Designing a nanobody against an actinomycete YlxR domain-containing protein

A cysteine on a loop marks this site on the YlxR domain-containing protein from Actinomycetes. Beside it lie a helix bearing small alanines and, further along, a stretch containing valine and proline. The binder is a 112-residue nanobody. All structures and binding effects here are computed, and none has been measured.

Target sequence: MAGPTRTCVGCRSRVPASDLLRFVAVGSEGDLRLQPDPSRRLPGRGAHLHPDPACFAQAERRRAFGRALRLTGVADTGLLAEHIRAVSVPRGTTDDGAVSAPSMSSKVGRPR

Starting nanobody: EVQLVESGGGLVQAGGSLRLSCVASGITSPLIHPAWYRQPPGNERDWVATIIRDDTFYADSVKGRFTVSRDNAKNTLYLQMNSLEPEDTATYYCWDRRNKIWGQGTLVTVSS

This is the structural model for those sequences.
């Protein structure tokens, strides 16, 4: 059963929404920032991006964030960039079927 | 079944060059956003380079030294690594976003 699809603003591929990170613009003119919305609960117009550095860089290069969110000014991309850096190693399998889990310092830290 | 096989790793002196290959088999379409990652000994897997359509993207640590390319007729992704440094020592993996699968890796060791 296919779920909803969305377009990544970086690479422009149409993929299941579950593969993408939603984000919204928050704040006011002169103080806009892009807020990651991994739970898809934040109100407002959203856009979607593969959570990887290449799609983020492509979206920046193409100035896609402003167009996708209908912004009239420049938004700070720092929170979105940091979120993507923290989760950028994709989950996948090896050829023997084992799941290669990413190592994510923000998810599980070394306890002291 | 889809498989990715990396090759071309080995021992090289600092300042040297290597070319890695990743051959995809069992695919019916060209790779989508193929990427290279690397895992230094004792560290997490990090992004290195990605191709999106005709555009290439690189981690800052490798810009100007590494070049990612592909040959769709051979279903092969390449990583040309020049001006190698000991910090480039890692197991290098290719990633296929469409099939969500990793290769098994090829070890690159850069000695000073």

Numbering is sequential along each chain, with no antibody scheme. At the start, the binder's CDR2 loop meets that cysteine, C11, and the target helix running from P53 to R61. Its CDR3 reaches target H50 and D52, while its framework covers target V89 and P90. Each step makes substitutions in the running best and is compared with it.

Step 1. With I to M at binder position 52, in CDR2, predicted binding is stronger. Isoleucine lies against target C11, A54 and C55, and methionine keeps all three while adding Q58. Its longer, unbranched chain probably fits this mostly nonpolar patch better, even though binder E44 and W102 lose contacts elsewhere. M52 joins the running best.

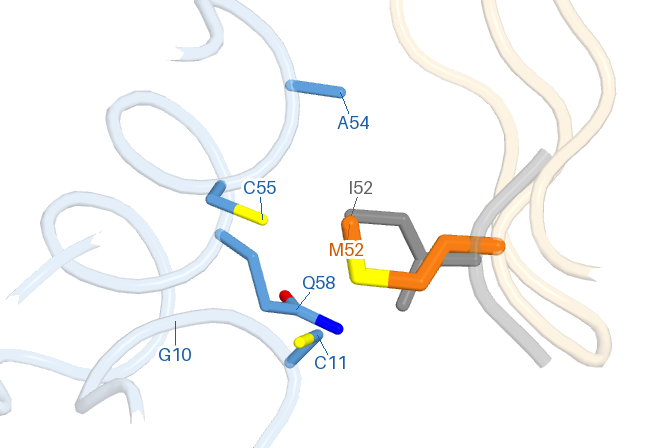
I to M at position 52 near target C11, A54, C55 and Q58, with the old side chain gray, the new one orange and target residues blue. In every panel, a dashed line is a polar contact in that particular model; the description keeps to bonds found in a majority of the models.

Step 2. R to F at position 97, in CDR3, is computed to be highly unfavorable. Arginine hydrogen-bonds to target H50 and forms a salt bridge with D52. Phenylalanine can do neither, and it rests against D52 and P90 in a shifted pose. Leaving the acidic D52 without a partner is the likely cost, and R97 stays.

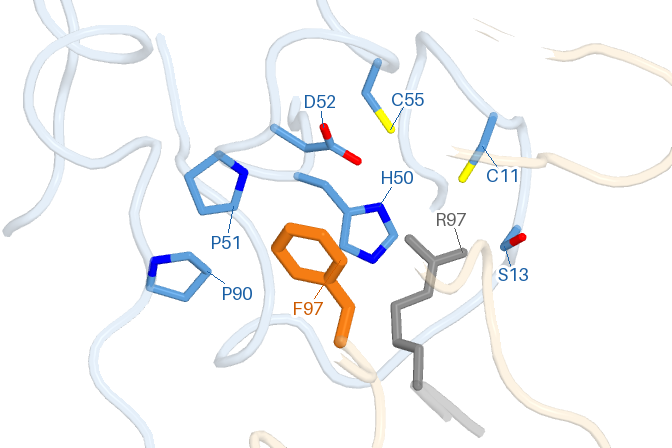
R to F at position 97, with target H50, D52 and P90.

Step 3. M to L at position 52 leaves predicted binding about the same. Leucine touches the same target residues, C11, A54, C55 and Q58, which suggests that either hydrophobic chain can fill this space. With no gain, the running best keeps methionine.

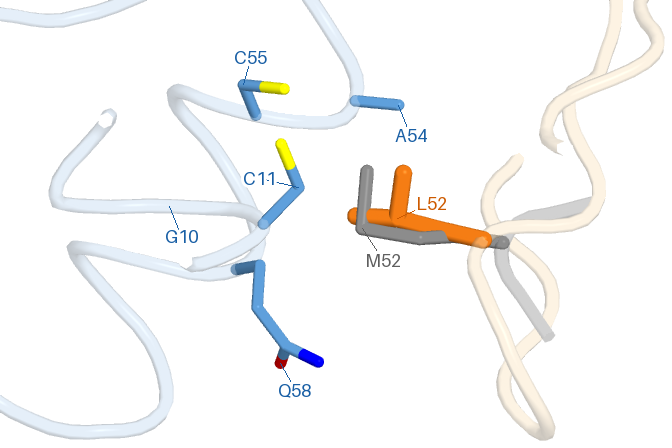
M to L at position 52, with target C11, A54, C55 and Q58.

Step 4. After K to L at position 100, in CDR3, the design is much less likely to bind, by the model. In the running best, lysine's backbone hydrogen-bonds to that of target T93. Leucine only grazes R91 through T93, and binder W95 loses its contact with G92. Because the lost bond belongs to the backbone, the side chain may act indirectly, by influencing how the loop sits. Lysine is retained.

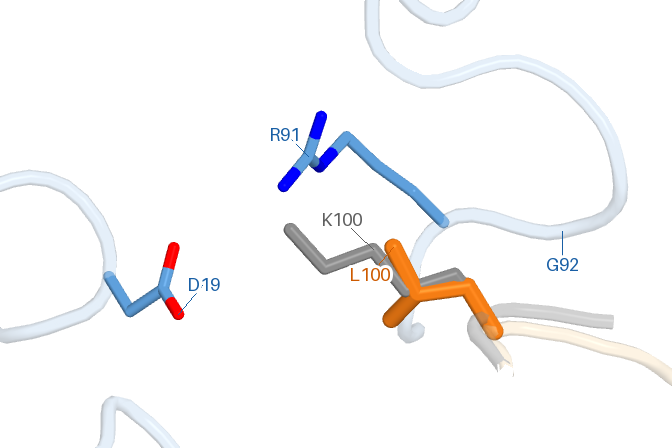
K to L at position 100, with target D19, R91 and G92.

Step 5. W to E at position 95, also in CDR3, is predicted to be very harmful. Tryptophan spreads its broad ring over target P90, R91 and G92, whereas the glutamate variant cannot be placed on the target with confidence. A smaller, charged group is plausibly a poor replacement for that flat surface, so W95 remains.

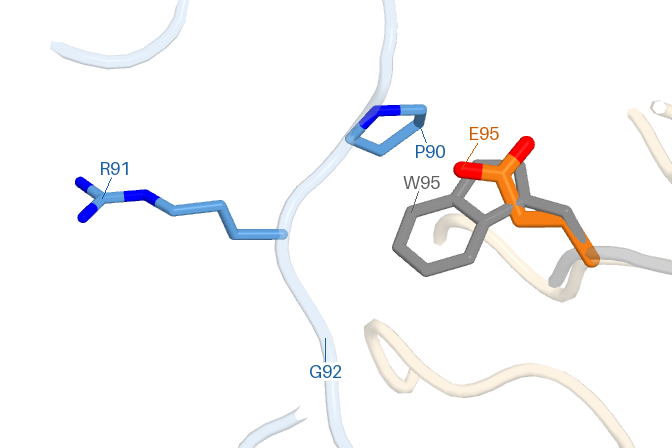
W to E at position 95 near target P90, R91 and G92, with the variant laid onto the earlier pose.

Step 6. R to Y at position 97 makes predicted binding weaker. Tyrosine touches target H50, D52 and P90 and hydrogen-bonds to D52, while the pose shifts and binder I32 and H33 gain contacts. The salt bridge, however, is gone. The hydroxyl may explain why tyrosine costs less than phenylalanine, but the charged arginine outperforms both and is kept.

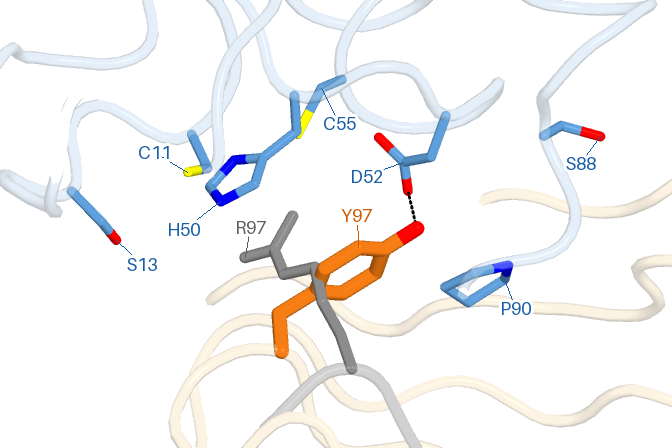
R to Y at position 97, with target H50, D52 and P90.

Step 7. Together, H to F at position 33, in CDR1, and F to Y at position 57, in CDR2, are computed to be unfavorable. Residue 33 still touches target C11, and residue 57 still lies along target A54, A57, Q58 and R61. Binder D55 loses its hydrogen bond to Q58. The cost cannot be assigned to either substitution alone, and neither is carried forward.

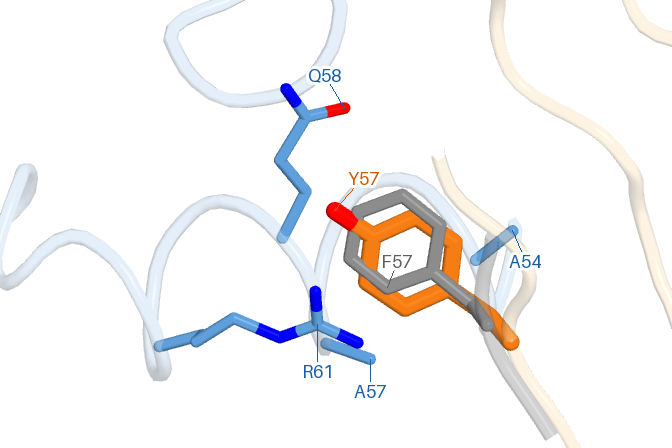
F to Y at position 57, with target A54, A57, Q58 and R61.

Step 8. F to W at position 57 is predicted to be harmful. The larger ring meets the same helix residues as phenylalanine. Binder Y37 and W102 gain contact with target V89, but D55 again loses its bond to Q58. Extra bulk seems to offer nothing on this helix face, and the running best is unchanged.

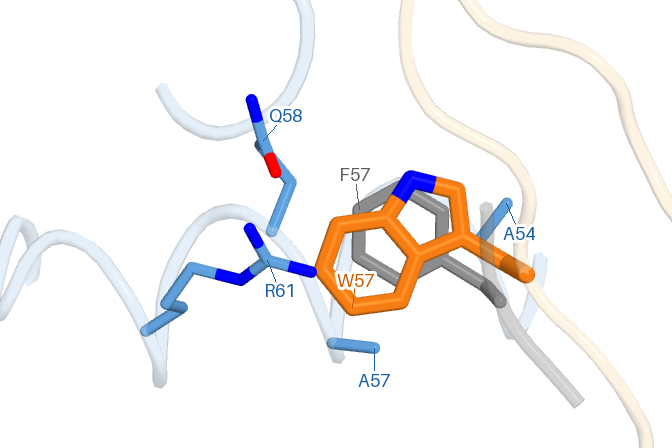
F to W at position 57, with target A54, A57, Q58 and R61.

Step 9. By the model, F to N at position 57 makes the design more likely to bind. Asparagine gives up the ring's contact with target A54 and hydrogen-bonds to Q58 and R61. The pose shifts, bringing binder Y37 onto target V89, R45 onto P90 and W47 onto A57. A smaller side chain may let the surfaces settle together better. The bond from binder D55 to Q58 disappears here too, so its loss alone is unlikely to explain the previous two outcomes. N57 enters the running best.

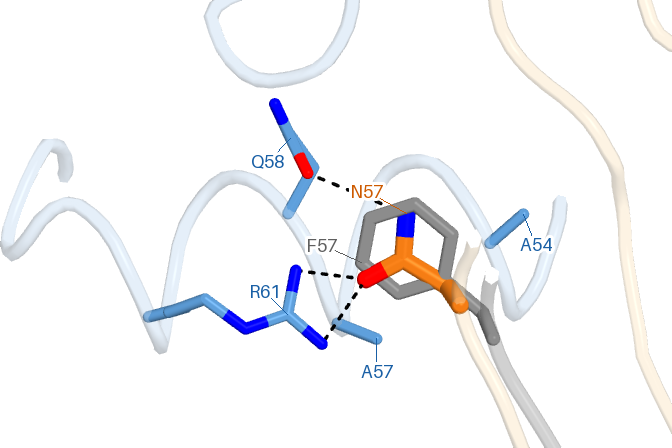
F to N at position 57, with target A54, A57, Q58 and R61.

Step 10. Pairing D to S at position 54 with D to E at position 55, both in CDR2, gives far weaker predicted binding. Residue 54 goes from brushing target R62 to having no stable contact. Glutamate keeps the salt bridge with R61 and adds a hydrogen bond to Q58, yet the pose moves and the framework contacts gained in step 9 vanish. That movement may outweigh the new bond, though the two substitutions cannot be separated. Both aspartates stay.

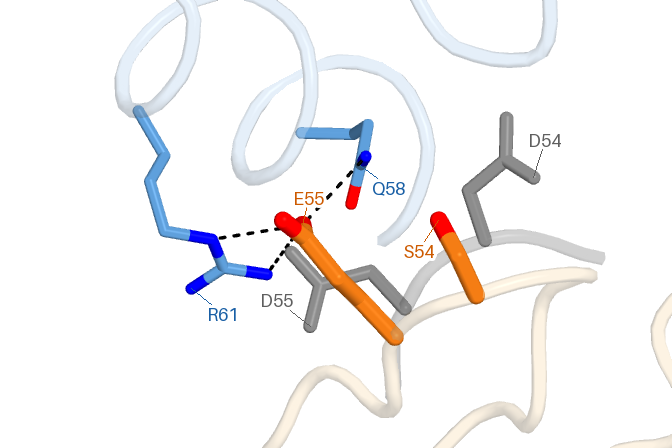
D to S at position 54 and D to E at position 55 near target Q58 and R61, with the old binder laid onto the new pose.

Step 11. N to Y at position 57 is computed to be strongly unfavorable. Tyrosine covers target A54, A57, Q58 and R61 and hydrogen-bonds to Q58, but it lacks asparagine's bond to R61. The pose shifts, trading the framework gains of step 9 for contacts by binder Y37 and W95 around target P90. A ring again appears too bulky here, and asparagine is retained.

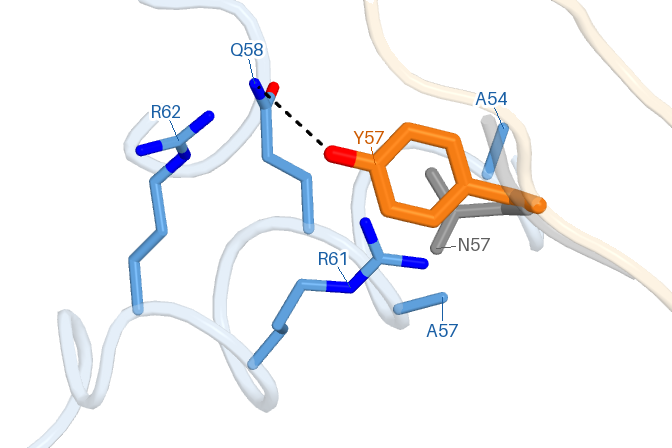
N to Y at position 57 near target A54, A57, Q58 and R61, with the old binder laid onto the new pose.

Step 12. T to K at position 50 and T to D at position 56, both in CDR2, leave the design far less likely to bind, by the model. Beforehand, binder T50 rests on target A54 and T56 just grazes R61. Afterward, no reliable pose emerges. A long, charged lysine might fit badly against the alanine, but either substitution could be responsible, and both are dropped.

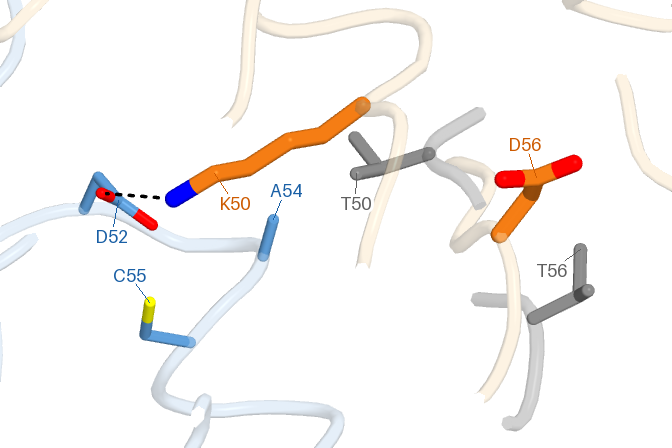
T to K at position 50 and T to D at position 56, with target D52, A54 and C55.

Step 13. Predicted binding is weaker with H to V at position 33. Histidine touches target C11, while the shorter valine makes no lasting contact. The pose shifts and again gives up the framework gains of step 9. Histidine may help anchor this arrangement, and the running best keeps it.

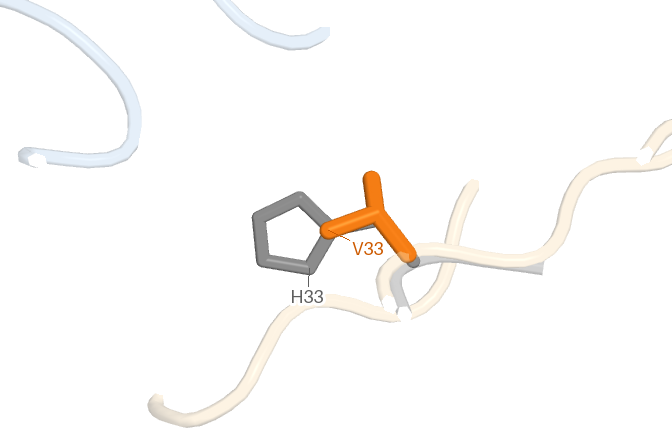
H to V at position 33, with the old binder laid onto the new pose and no target residue close enough to draw.

Step 14. N to W at position 57 combined with R to L at position 97 is predicted to be severely harmful. The pair removes the side chains that hydrogen-bond to target Q58 and R61 and form the salt bridge with D52, and the model finds no dependable pose. This agrees with earlier results at both positions, without showing which matters more. Neither is adopted.

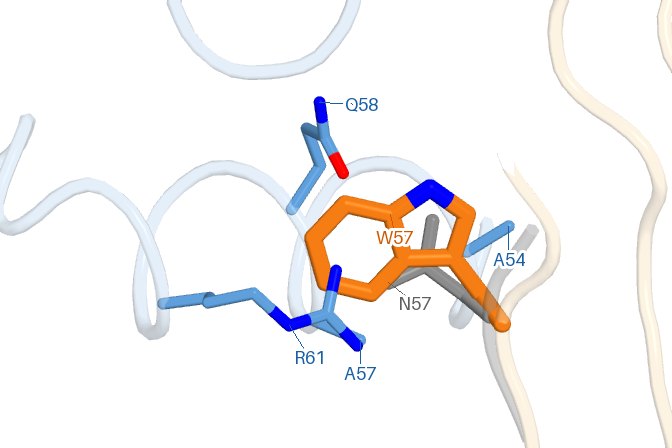
N to W at position 57 near target A54, A57, Q58 and R61, with the variant laid onto the earlier pose.

Step 15. P to V at position 34, in CDR1, together with N to L at position 57, yields stronger predicted binding. Residue 34 has no stable target contact before or after. Leucine trades asparagine's hydrogen bonds for packing against target A54, A57 and Q58, and binder D55 regains its bond to Q58. Binder H33 and M52 both lose contact with C11. Leucine may supply nonpolar surface without a ring's bulk, but valine could also contribute by altering CDR1's shape. Both pass into the running best.

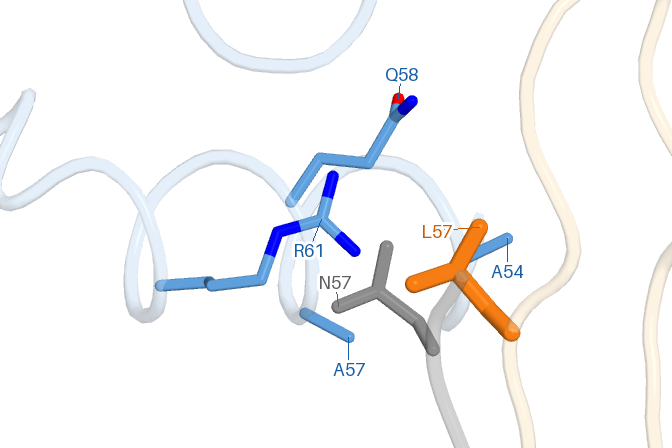
N to L at position 57, with target A54, A57, Q58 and R61.

Step 16. H to V at position 33, now made beside V34 and L57, is predicted to be helpful. Neither side chain holds a target contact, and although the pose shifts, the contacts do not explain the gain. Unlike in step 13, histidine has no contact with target C11 to lose, which may be why replacing it no longer costs anything. V33 is carried forward.

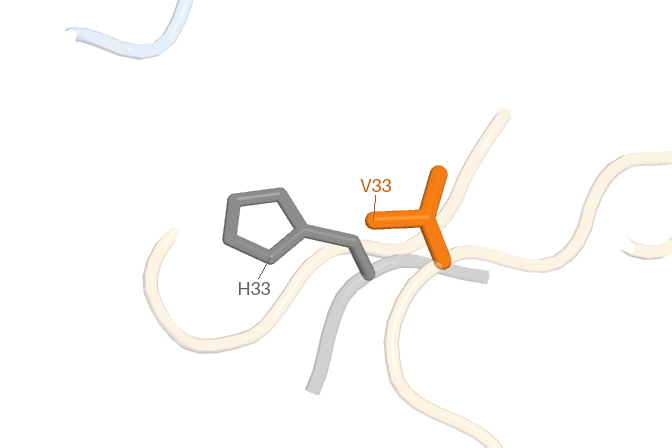
H to V at position 33, with no target residue close enough to draw.

The overall best design carries V33, V34, M52 and L57. Its predicted binding is far stronger than that of the starting nanobody, and its modelled interface is confident.

Final nanobody: EVQLVESGGGLVQAGGSLRLSCVASGITSPLIVVAWYRQPPGNERDWVATIMRDDTLYADSVKGRFTVSRDNAKNTLYLQMNSLEPEDTATYYCWDRRNKIWGQGTLVTVSS

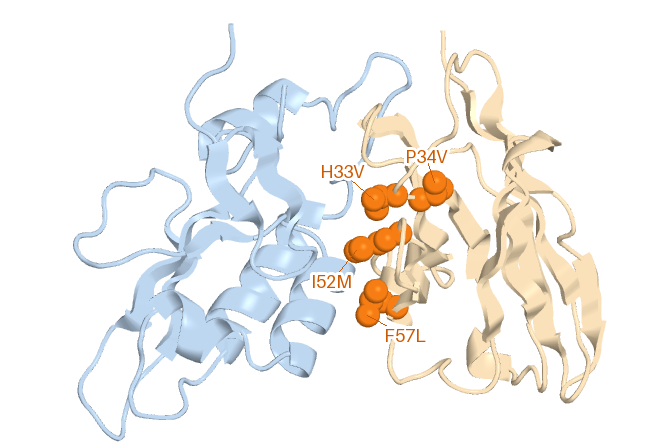
The final complex, with the target pale blue, the binder pale orange and side chains that differ from the start as orange spheres.

The predictions favor a binder that pairs modest hydrophobic side chains with well-placed charges. Against target C11, A54 and Q58, binder position 52 does best with methionine or leucine. Position 57 favors something smaller than an aromatic ring: asparagine helps alone, and leucine helps in combination with V34. Arginine at 97 is preferred for target H50 and D52, while binder D55 pairs with Q58 and R61. Binder W47 and T50 cover target A54, and Y37, R45 and W102 cover the V89 and P90 patch, with E44 forming a salt bridge to R85. Those framework residues are never varied, so their importance is inferred from contacts alone.

The predictions argue against rings at 57, uncharged replacements at 97, glutamate at 95 and leucine at 100, although W95 and K100 are not among the final contacts. They also disfavor the paired substitutions tried at 50 and 56 and at 54 and 55. Valine at 33 is favored only in the design that already carries V34 and L57.